The target was a pyridoxamine 5'-phosphate oxidase N-terminal domain-containing protein from Chloroflexota.

Target sequence: MKFQEIGNPTYIALETFRKSGEGVVTPVWVTAENGKLYVWTLANSGKAKRIRNNGRVRIAISDARGNPKSEWVEARARVLSDPAEDQKQRERLAKKYGWQFHLFNLMGRFSRNQADHVVLEITEA

Starting antibody Fv, numbered sequentially along each chain: VH: EVQLVESGGGLVQPGGSLRLSCAASGFTFSYYMTHWVRQAPGKGLEWVASIFQNGDFTSYADSVKGRFTISADTSKNTAYLQMNSLRAEDTAVYYCAREDLEFGDSFIVVPGFQYWGQGTLVTVSS VL: DIQMTQSPSSLSASVGDRVTITCRASQSVGNYFAWYQQKPGKAPKLLIYSADNLASGVPSRFSGSRSGTDFTLTISSLQPEDFATYYCQQEDVDGIWTFGQGTKVEIK

In silico complex, binder last:
């Protein structure tokens, strides 16, 4: 399966790697722009820390629980910490998820402090 | 065992009012939406209104805006639909439905209307 | 406002048949799309959410798919308990839900 075949699904399973080589799989919302994928997550999350150390990731189309619905695709990820990138991702999420993104922000985890989030940019390996 | 039970249906004159209740029981603690969906005799399903928890988010179908009000009291596990200025075309079985949301670090799970009551009949007739 | 055009309005089929029901959205709606089953005198039951996710407890013979604004419910091998009316549903980004008109699946 090719990276571009991921498309713009509701969820992807994102596998990030510990220094040991152990993979950790989490489900995430995703946005697509200009052939790249973007994920919004807490700056101190395990996935952000792992990607800062090792930019190798694997992704698959998934259900909401992170169960893969496609073959895994090798990819690269980097952390974008710039406030402008955070604002771009918030705009992409608002377009794609609408009232669900609004409600997500209302529930307090993300409405407490916008500076606590980073953007994961995911590209073809 | 989870259960939703609608009540408050009945016969009412055009221009009249009714208040429907949806009592929830057996649910584990979660974040959720409550929805009202109606079905006129021999017709399809029509969404009416939705509410998150006690009203942090509400939404209405155009056909009922300004006439119907959805509300909820989570301490009583009950949602309500106040129906005013009723019309003959409001005649239907009214279902309540529930959608349990799950909030993760980077997503919400929105699984659709997983739980339904058995409905309550509202008849608007002279 | 998004309009849902569901087809066919009814169909007759035999046990074991592959059945396909289609909904067309008037606008692009992403994957916020569901399918419901309803038997006479009963409340609807969720089958598929987010276009292609099987709901809990639903048999694997049910599947959903999307091509552009066309959404498809497929029953790979029709069973006696599958004779019912099926409704598609979409949710737009403003939190408005719209049902299709329904498809009645009858035994041949």
């Amino acid at each position: 399966m090719k990276f571009q075949e991921i498309g713009n699904p509701t969820y992807i399973a994102l596998e990030t790697f510990r220094k040991s080589g152990e993979g950790v799989v989490t489900p995430v919302w995703v946005t697509a722009e200009n052939g790249k994928l973007y994920v919004w997550t807490l700056a101190n999350s395990g996935k952000a820390k792992r990607i800062r150390n090792n930019g190798r990731v694997r992704i698959a189309i998934s259900d909401a629980r992170g169960n893969p619905k496609s073959e895994w695709v090798e990819a690269r990820a980097r952390v974008l910490s710039d406030p402008a990138e955070d604002q771009k991702q918030r705009e992409r999420l608002a377009k794609k998820y609408g009232w669900q993104f609004h409600l997500f922000n209302l529930m307090g985890r993300f409405s407490r402090n916008q500076a606590d989030h980073v953007v994961l940019e995911i590209t073809e390996a | 065992e989870v259960q939703l039970v609608e009540s408050g249906g009945g016969l009412v004159q055009p221009g009249g009012s009714l208040r429907l209740s949806c009592a929830a029981s057996g649910f584990t603690f979660s974040y959720y939406m409550t929805h009202w969906v109606r079905q006129a005799p021999g017709k399809g399903l029509e969404w009416v209104a939705s509410i998150f928890q006690n009203g942090d988010f509400t939404s209405y179908a155009d056909s009922v805006k300004g006439r119907f009000t959805i509300s909820a009291d989570t301490s009583k596990n009950t949602a309500y639909l106040q129906m005013n200025s009723l019309r003959a075309e409001d005649t239907a079985v009214y279902y309540c439905a529930r959608e349990d949301l799950e909030f993760g670090d980077s997503f919400i799970v929105v699984p659709g209307f997983q739980y339904w009551g058995q409905g309550t009949l509202v008849t608007v007739s002279s | 406002d998004i309009q849902m055009t569901q087809s066919p309005s009814s169909l007759s089929a035999s046990v074991g048949d592959r059945v396909t029901i289609t909904c067309r959205a008037s606008q692009s709606v992403g994957n916020y799309f569901a399918w419901y089953q309803q038997k006479p005198g009963k409340a609807p039951k969720l089958l598929i959410y987010s276009a292609d996710n099987l709901a809990s407890g639903v048999p694997s013979r049910f599947s959903g798919s999307r091509s552009g604004t066309d959404f498809t419910l497929t029953i790979s091998s029709l069973q006696p308990e599958d004779f019912a009316t099926y409704y598609c549903q979409q949710e737009d980004v403003d939190g408005i839900w719209t049902f299709g008109q329904g498809t009645k699946v009858e035994i041949k």

Nothing was tested at the bench; all structures and effects on binding were computed.

## Mutant 1

Heavy p.Ser106His + light p.Glu91Leu replaced two hydrogen-bonding residues. Ser106 had bonded to the backbone of target Trp40, and Glu91 to target Trp99 and Gln100. The change decreased the binder's predicted affinity. The pose shifted and neither new residue held a steady contact, suggesting that one or both polar bonds had helped position the antibody. The starting sequence remained the working design.

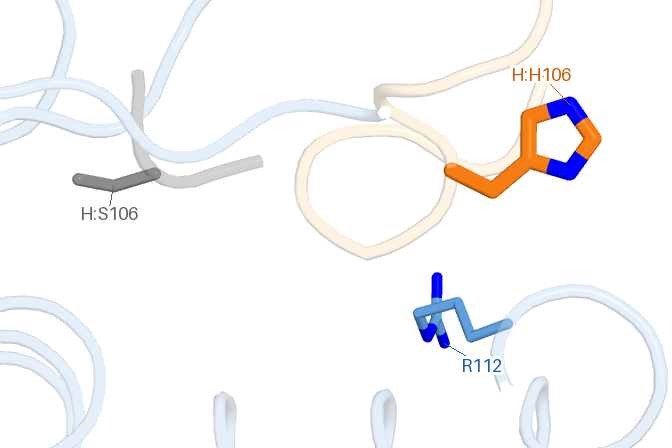
Heavy p.Ser106His with target Arg112, the old binder overlaid on the new pose (old side chain gray, new orange, target blue). Dashes in these pictures mark polar contacts in a single prediction; only those that persist from model to model count as bonds in the text.

## Mutant 2

Heavy p.Phe57Glu + p.Phe107Thr removed two aromatic rings. Phe57, in CDR-H2, had rested on target Trp99, and Phe107, in CDR-H3, on target Tyr11, Pro27 and Trp29. Predicted affinity fell sharply relative to the working design. No reliable pose emerged, but polar side chains were probably poor substitutes on these hydrophobic surfaces. Both substitutions were dropped.

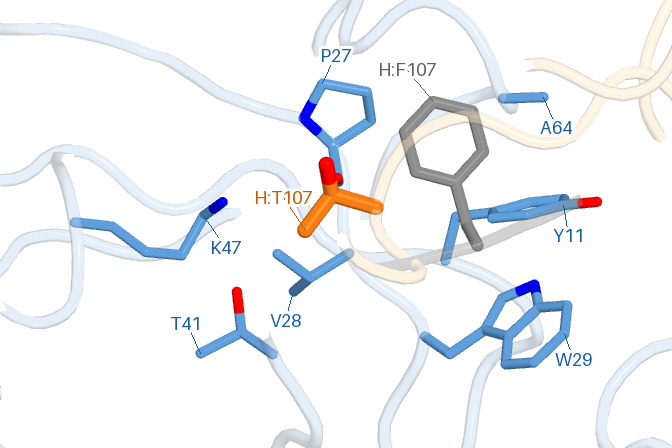
Heavy p.Phe107Thr with target Tyr11, Pro27, Val28 and Trp29.

## Mutant 3

In heavy p.Phe52Ser + p.Phe57Asp + p.Asp105Asn, the original phenylalanines had covered target Leu103, Met107 and Trp99, while Asp105 had only grazed target Lys47 and Phe104. The substitutions rendered the modelled binder far less sticky and were discarded. The complex could not be placed with confidence. Stripping CDR-H2 of its hydrophobic cover for the target helix seemed the likeliest cause, though no substitution was isolated.

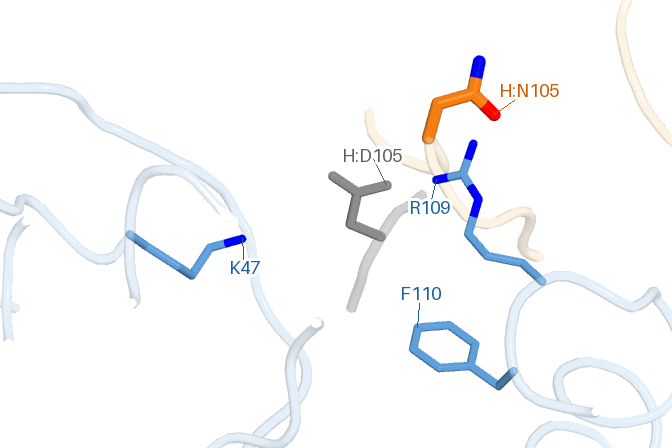
Heavy p.Asp105Asn with target Lys47, Arg109 and Phe110, the mutant overlaid on the earlier pose.

## Mutant 4

Heavy p.Asp56Ile + light p.Gly95Leu added hydrophobic bulk where Asp56 had leaned on target Leu106 and Gly95 had brushed target Trp99. With this pair, predicted binding weakened. Leu95 reached Trp99, but heavy Phe57 lost its packing there and light Val93 its backbone bond, while Ile56 scarcely met target Phe110. The new contact may have come at the expense of established ones. Neither substitution was kept.

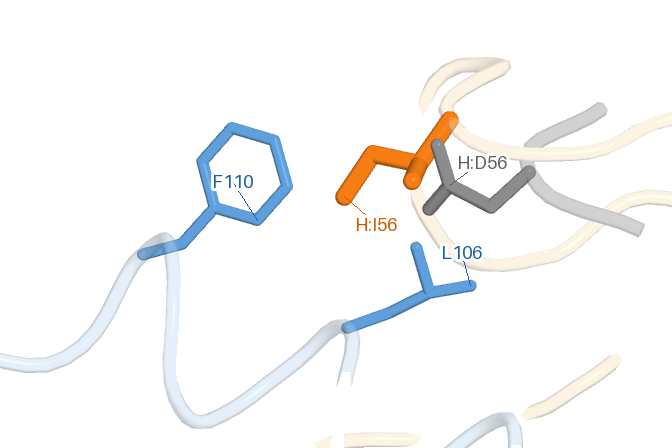
Heavy p.Asp56Ile with target Leu106 and Phe110.

## Mutant 5

Light p.Gly30Leu + p.Asn53Phe altered a CDR-L1 glycine with no steady contact and a CDR-L2 asparagine hydrogen-bonded to target Lys69. Against the target, this mutant was predicted to outperform the working design. Leu30 settled on target Thr10, Lys96 and Tyr97, and Phe53 lay against target Asp63 and Arg65. The extra buried surface plausibly outweighed the lost bond. This became the working design.

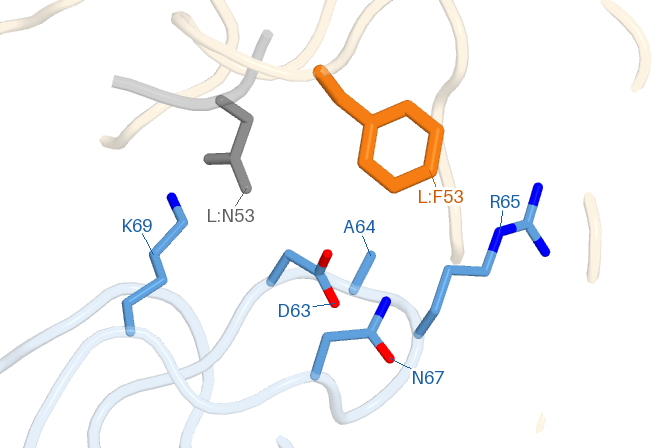
Light p.Asn53Phe with target Asp63, Ala64, Arg65 and Lys69.

## Mutant 6

Heavy p.Ile108Trp + light p.Asn31Gln enlarged two residues. Ile108 had nestled against target Trp29, Gln100 and Phe104, and the pair had made backbone hydrogen bonds to target Tyr11 and Thr10, respectively. Following the change, the target was expected to be bound less well. Both bonds survived and Trp108 also reached target Leu103 and Met107, but heavy Phe103 lost its hold on Leu103. The indole may have crowded its neighbor. The mutant was set aside.

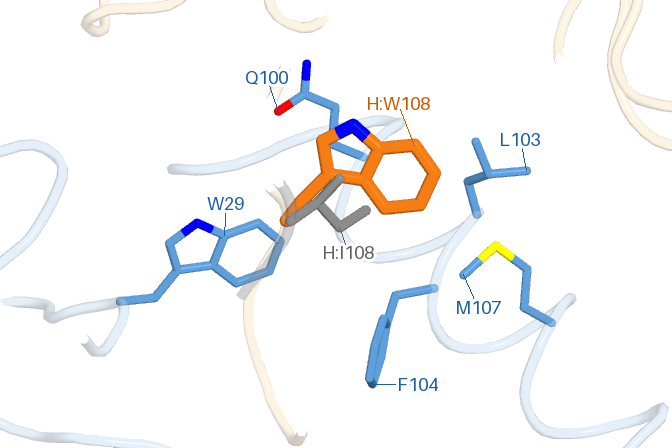
Heavy p.Ile108Trp with target Trp29, Gln100, Leu103, Phe104 and Met107.

## Mutant 7

Next came heavy p.Glu102Tyr + p.Ser106Thr + light p.Asn31Tyr. Glu102 had formed a salt bridge with target Arg65, Ser106 a backbone bond with target Trp29, and Asn31 a backbone bond to target Thr10. The change lowered predicted affinity and was not kept. Tyr102 found no steady partner, Thr106 lay on target Trp40 and Thr41, and Tyr31 turned to target Asn8 and Lys96. Heavy Asp105 also lost its salt bridge to target Lys47, so weaker charge pairing was a plausible cause.

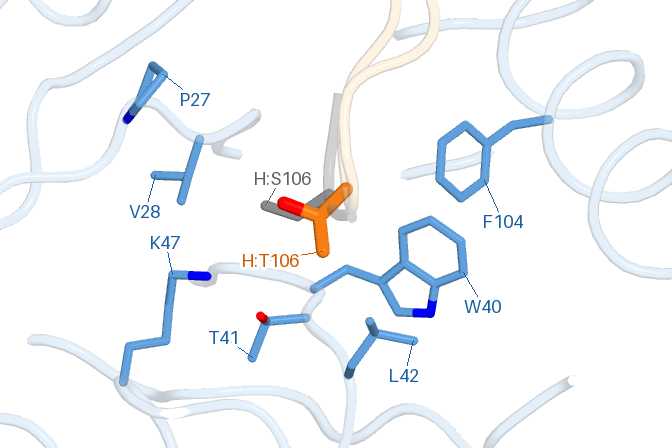
Heavy p.Ser106Thr with target Val28, Trp40, Thr41 and Lys47.

## Mutant 8

Heavy p.Val110Pro + p.Pro111Leu + light p.Gly95Met moved a CDR-H3 proline and gave CDR-L3 another side chain. Val110 had touched target Gln100, Pro111 had no steady contact, and Gly95 had skimmed target Trp99. For this mutant, predicted affinity rose. Pro110 stayed on Gln100, Leu111 made no lasting contact, and Met95 packed against Trp99. Flexible methionine may have fitted more easily than the earlier leucine, or the proline may have reshaped the loop favorably. All three entered the working design.

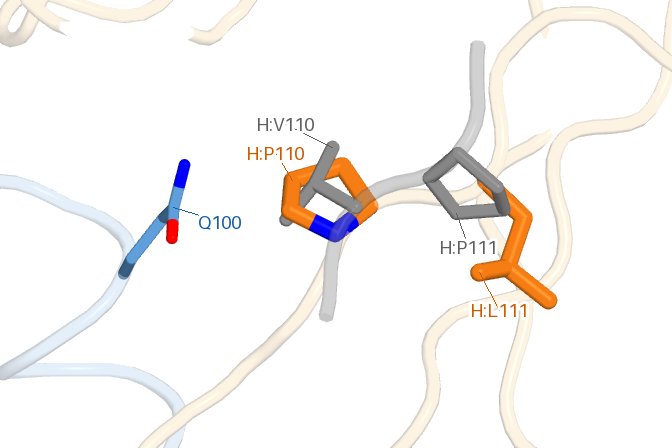
Heavy p.Val110Pro + p.Pro111Leu with target Gln100.

## Mutant 9

Heavy p.Phe52Ile + light p.Tyr32Val exchanged rings for branched side chains. Phe52 had covered target Leu103 and Met107, and Tyr32 had combined packing on target Thr10, Tyr11 and Gln100 with hydrogen bonds to Tyr11, Trp29 and Gln100. The pair left the modelled binder less sticky. Ile52 touched target Trp99 and Leu103 but missed Met107, and Val32 hardly reached Gln100, to which light Glu91 lost its bond. Either loss could have been responsible. The working design stood.

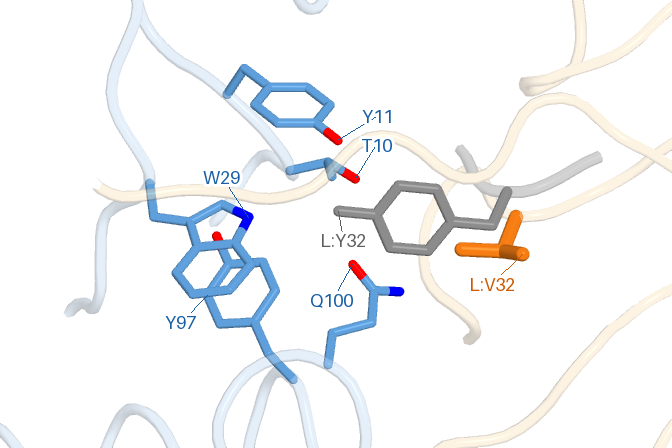
Light p.Tyr32Val with target Thr10, Tyr11, Trp29 and Gln100.

## Mutant 10

Heavy p.Tyr31Ala + p.Asp56Ser trimmed residues that had lain against target Met107 and grazed target Leu106, respectively. With both substitutions, predicted binding held about steady. Ala31 made no stable contact and Ser56 still only skimmed Leu106. Both positions appeared peripheral, perhaps because heavy Phe52 and Phe103 also covered Met107. Neither substitution was adopted.

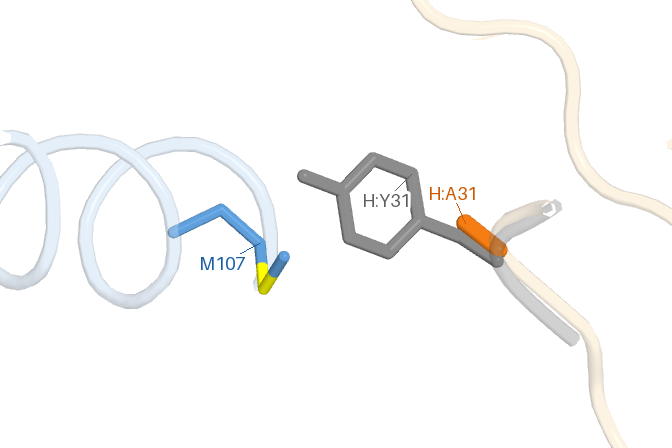
Heavy p.Tyr31Ala with target Met107.

## Mutant 11

Light p.Tyr32Ser + p.Val93His changed the well-connected Tyr32 and a valine that had touched target Tyr97 and bonded to the backbone of target Trp99. The mutant was predicted to perform roughly on par with the working design, which was retained. Ser32 kept a hydrogen bond to target Gln100, as valine had not. His93 preserved the Trp99 bond, added one to the backbone of target Lys96 and packed on Lys96 and Gly98. These gains may have offset the missing ring.

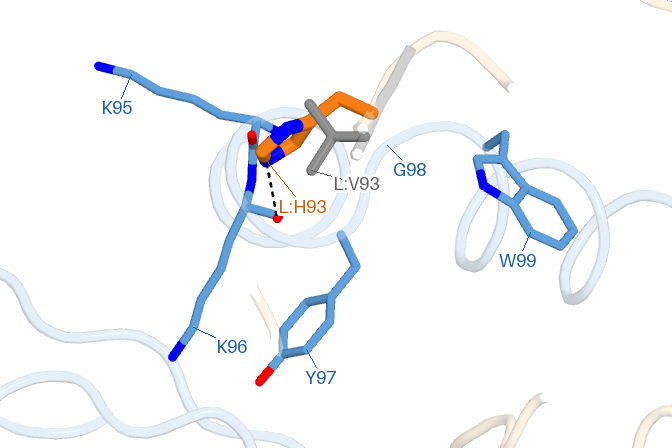
Light p.Val93His with target Lys96, Tyr97, Gly98 and Trp99.

## Mutant 12

In heavy p.Val109Thr + light p.Asp52Asn, the valine had rested on target Ala64, and the aspartate had paired with target Lys69 while lying near the like-charged target Asp63. Following these substitutions, the target was expected to be bound far less well. Thr109 kept Ala64 and added a hydrogen bond to target Tyr11, while Asn52 barely met Asp63 or Lys69. The lost salt bridge or a partly buried hydroxyl may have been costly, though the contacts did not explain so large a drop. Both were rejected.

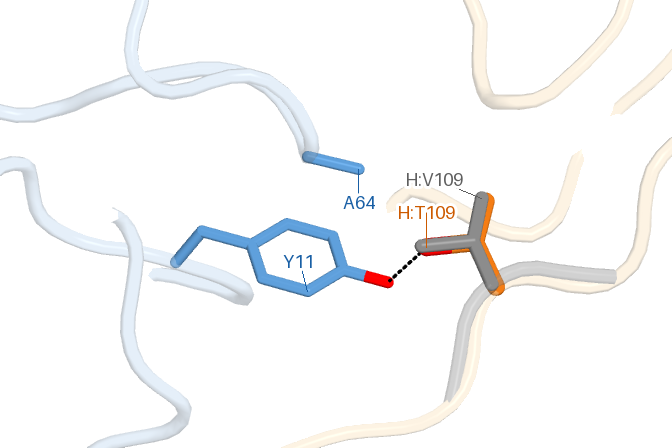
Heavy p.Val109Thr with target Tyr11 and Ala64.

## Mutant 13

Heavy p.Pro110His + light p.Glu91Leu altered two neighbors of target Gln100. Pro110 had packed against it, and Glu91 had hydrogen-bonded to it and to target Trp99. The change greatly decreased predicted affinity and was abandoned. His110 bonded to Gln100, but Leu91 made only glancing contact and light Tyr32 let go of target Tyr11. Together with mutant 1, this suggested that position 91 needed a hydrogen-bond acceptor, although the leucine was never tried alone.

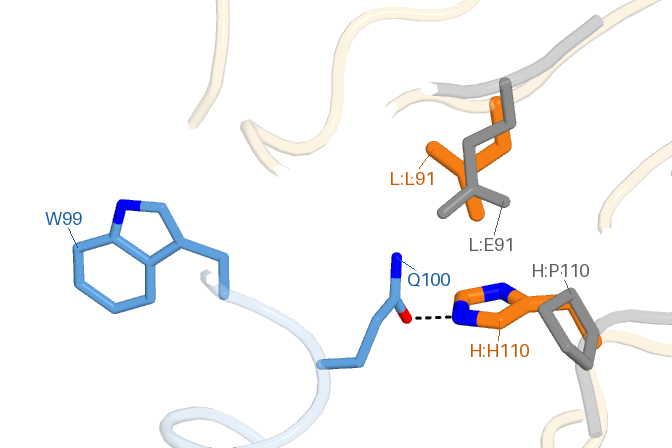
Light p.Glu91Leu + heavy p.Pro110His with target Trp99 and Gln100.

## Mutant 14

Heavy p.Tyr31Met + p.Phe103Leu + light p.Leu30Glu changed three packing residues. Tyr31 had touched target Met107; Phe103 had spanned target Leu103, Phe104 and Met107; and Leu30 had covered target Thr10, Lys96 and Tyr97. Predicted affinity fell relative to the working design. Met31 kept its contact, but the new heavy Leu103 reached only Phe104, and Glu30 bonded to Thr10 while losing Tyr97. Since heavy position 31 had tolerated alanine, thinner packing at the other two sites was the likelier cause. None was carried forward.

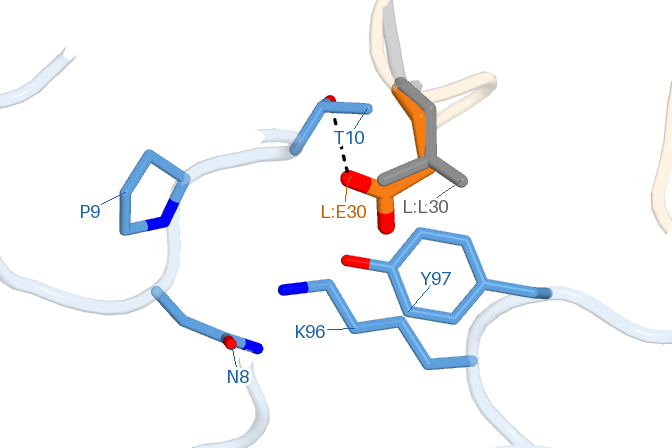
Light p.Leu30Glu with target Thr10, Lys96 and Tyr97.

## Mutant 15

Heavy p.Met33Leu + light p.Asn31Asp replaced a methionine lying on target Trp99 and an asparagine that had touched target Thr10 and bonded to it through the backbone. The pair rendered the modelled binder stickier. Leu33 stayed on Trp99, while Asp31 added another hydrogen bond to Thr10 and a salt bridge to target Lys69. The well-placed charge probably helped, though the leucine may have contributed. Both joined the working design.

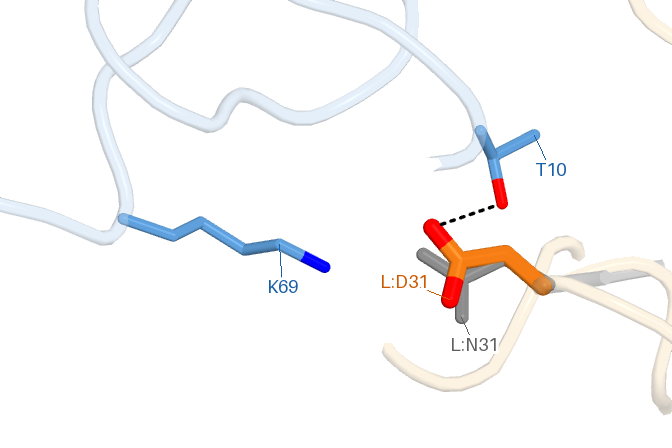
Light p.Asn31Asp with target Thr10 and Lys69.

## Final design and target preferences

Mutant 15 was the best overall, with a confidently modelled interface and far better predicted binding than the start. It carried heavy p.Met33Leu + p.Val110Pro + p.Pro111Leu and light p.Gly30Leu + p.Asn31Asp + p.Asn53Phe + p.Gly95Met.

Final sequence: VH: EVQLVESGGGLVQPGGSLRLSCAASGFTFSYYLTHWVRQAPGKGLEWVASIFQNGDFTSYADSVKGRFTISADTSKNTAYLQMNSLRAEDTAVYYCAREDLEFGDSFIVPLGFQYWGQGTLVTVSS VL: DIQMTQSPSSLSASVGDRVTITCRASQSVLDYFAWYQQKPGKAPKLLIYSADFLASGVPSRFSGSRSGTDFTLTISSLQPEDFATYYCQQEDVDMIWTFGQGTKVEIK

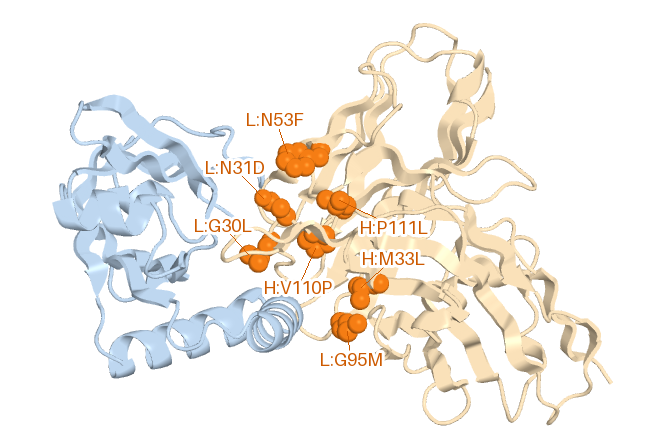
The final complex, with the target pale blue, the binder pale orange and side chains differing from the start as orange spheres.

The predictions favored hydrophobic cover for the target helix from Trp99 to Met107, supplied by heavy Phe52, Phe57 and Phe103, with heavy Leu33 and light Met95 and Trp97 around Trp99. Heavy Phe107 and Ile108 covered the neighboring patch at target Tyr11 and Trp29. Light Leu30 and Phe53 extended the packing toward target Tyr97 and Arg65.

They also favored acidic side chains at specific sites: light Glu91 accepting hydrogen bonds from target Trp99 and Gln100, light Asp31 and Asp52 facing target Lys69, heavy Glu102 facing target Arg65, and heavy Asp105 facing target Lys47. Heavy positions 31 and 56 tolerated small residues, and light Tyr32 could give way to serine alongside light His93.

Although substitutions were only tried in combination, the predictions argued against shrinking the heavy-chain phenylalanines or making them polar, neutralizing the paired acids, and adding bulk at heavy positions 106 and 108.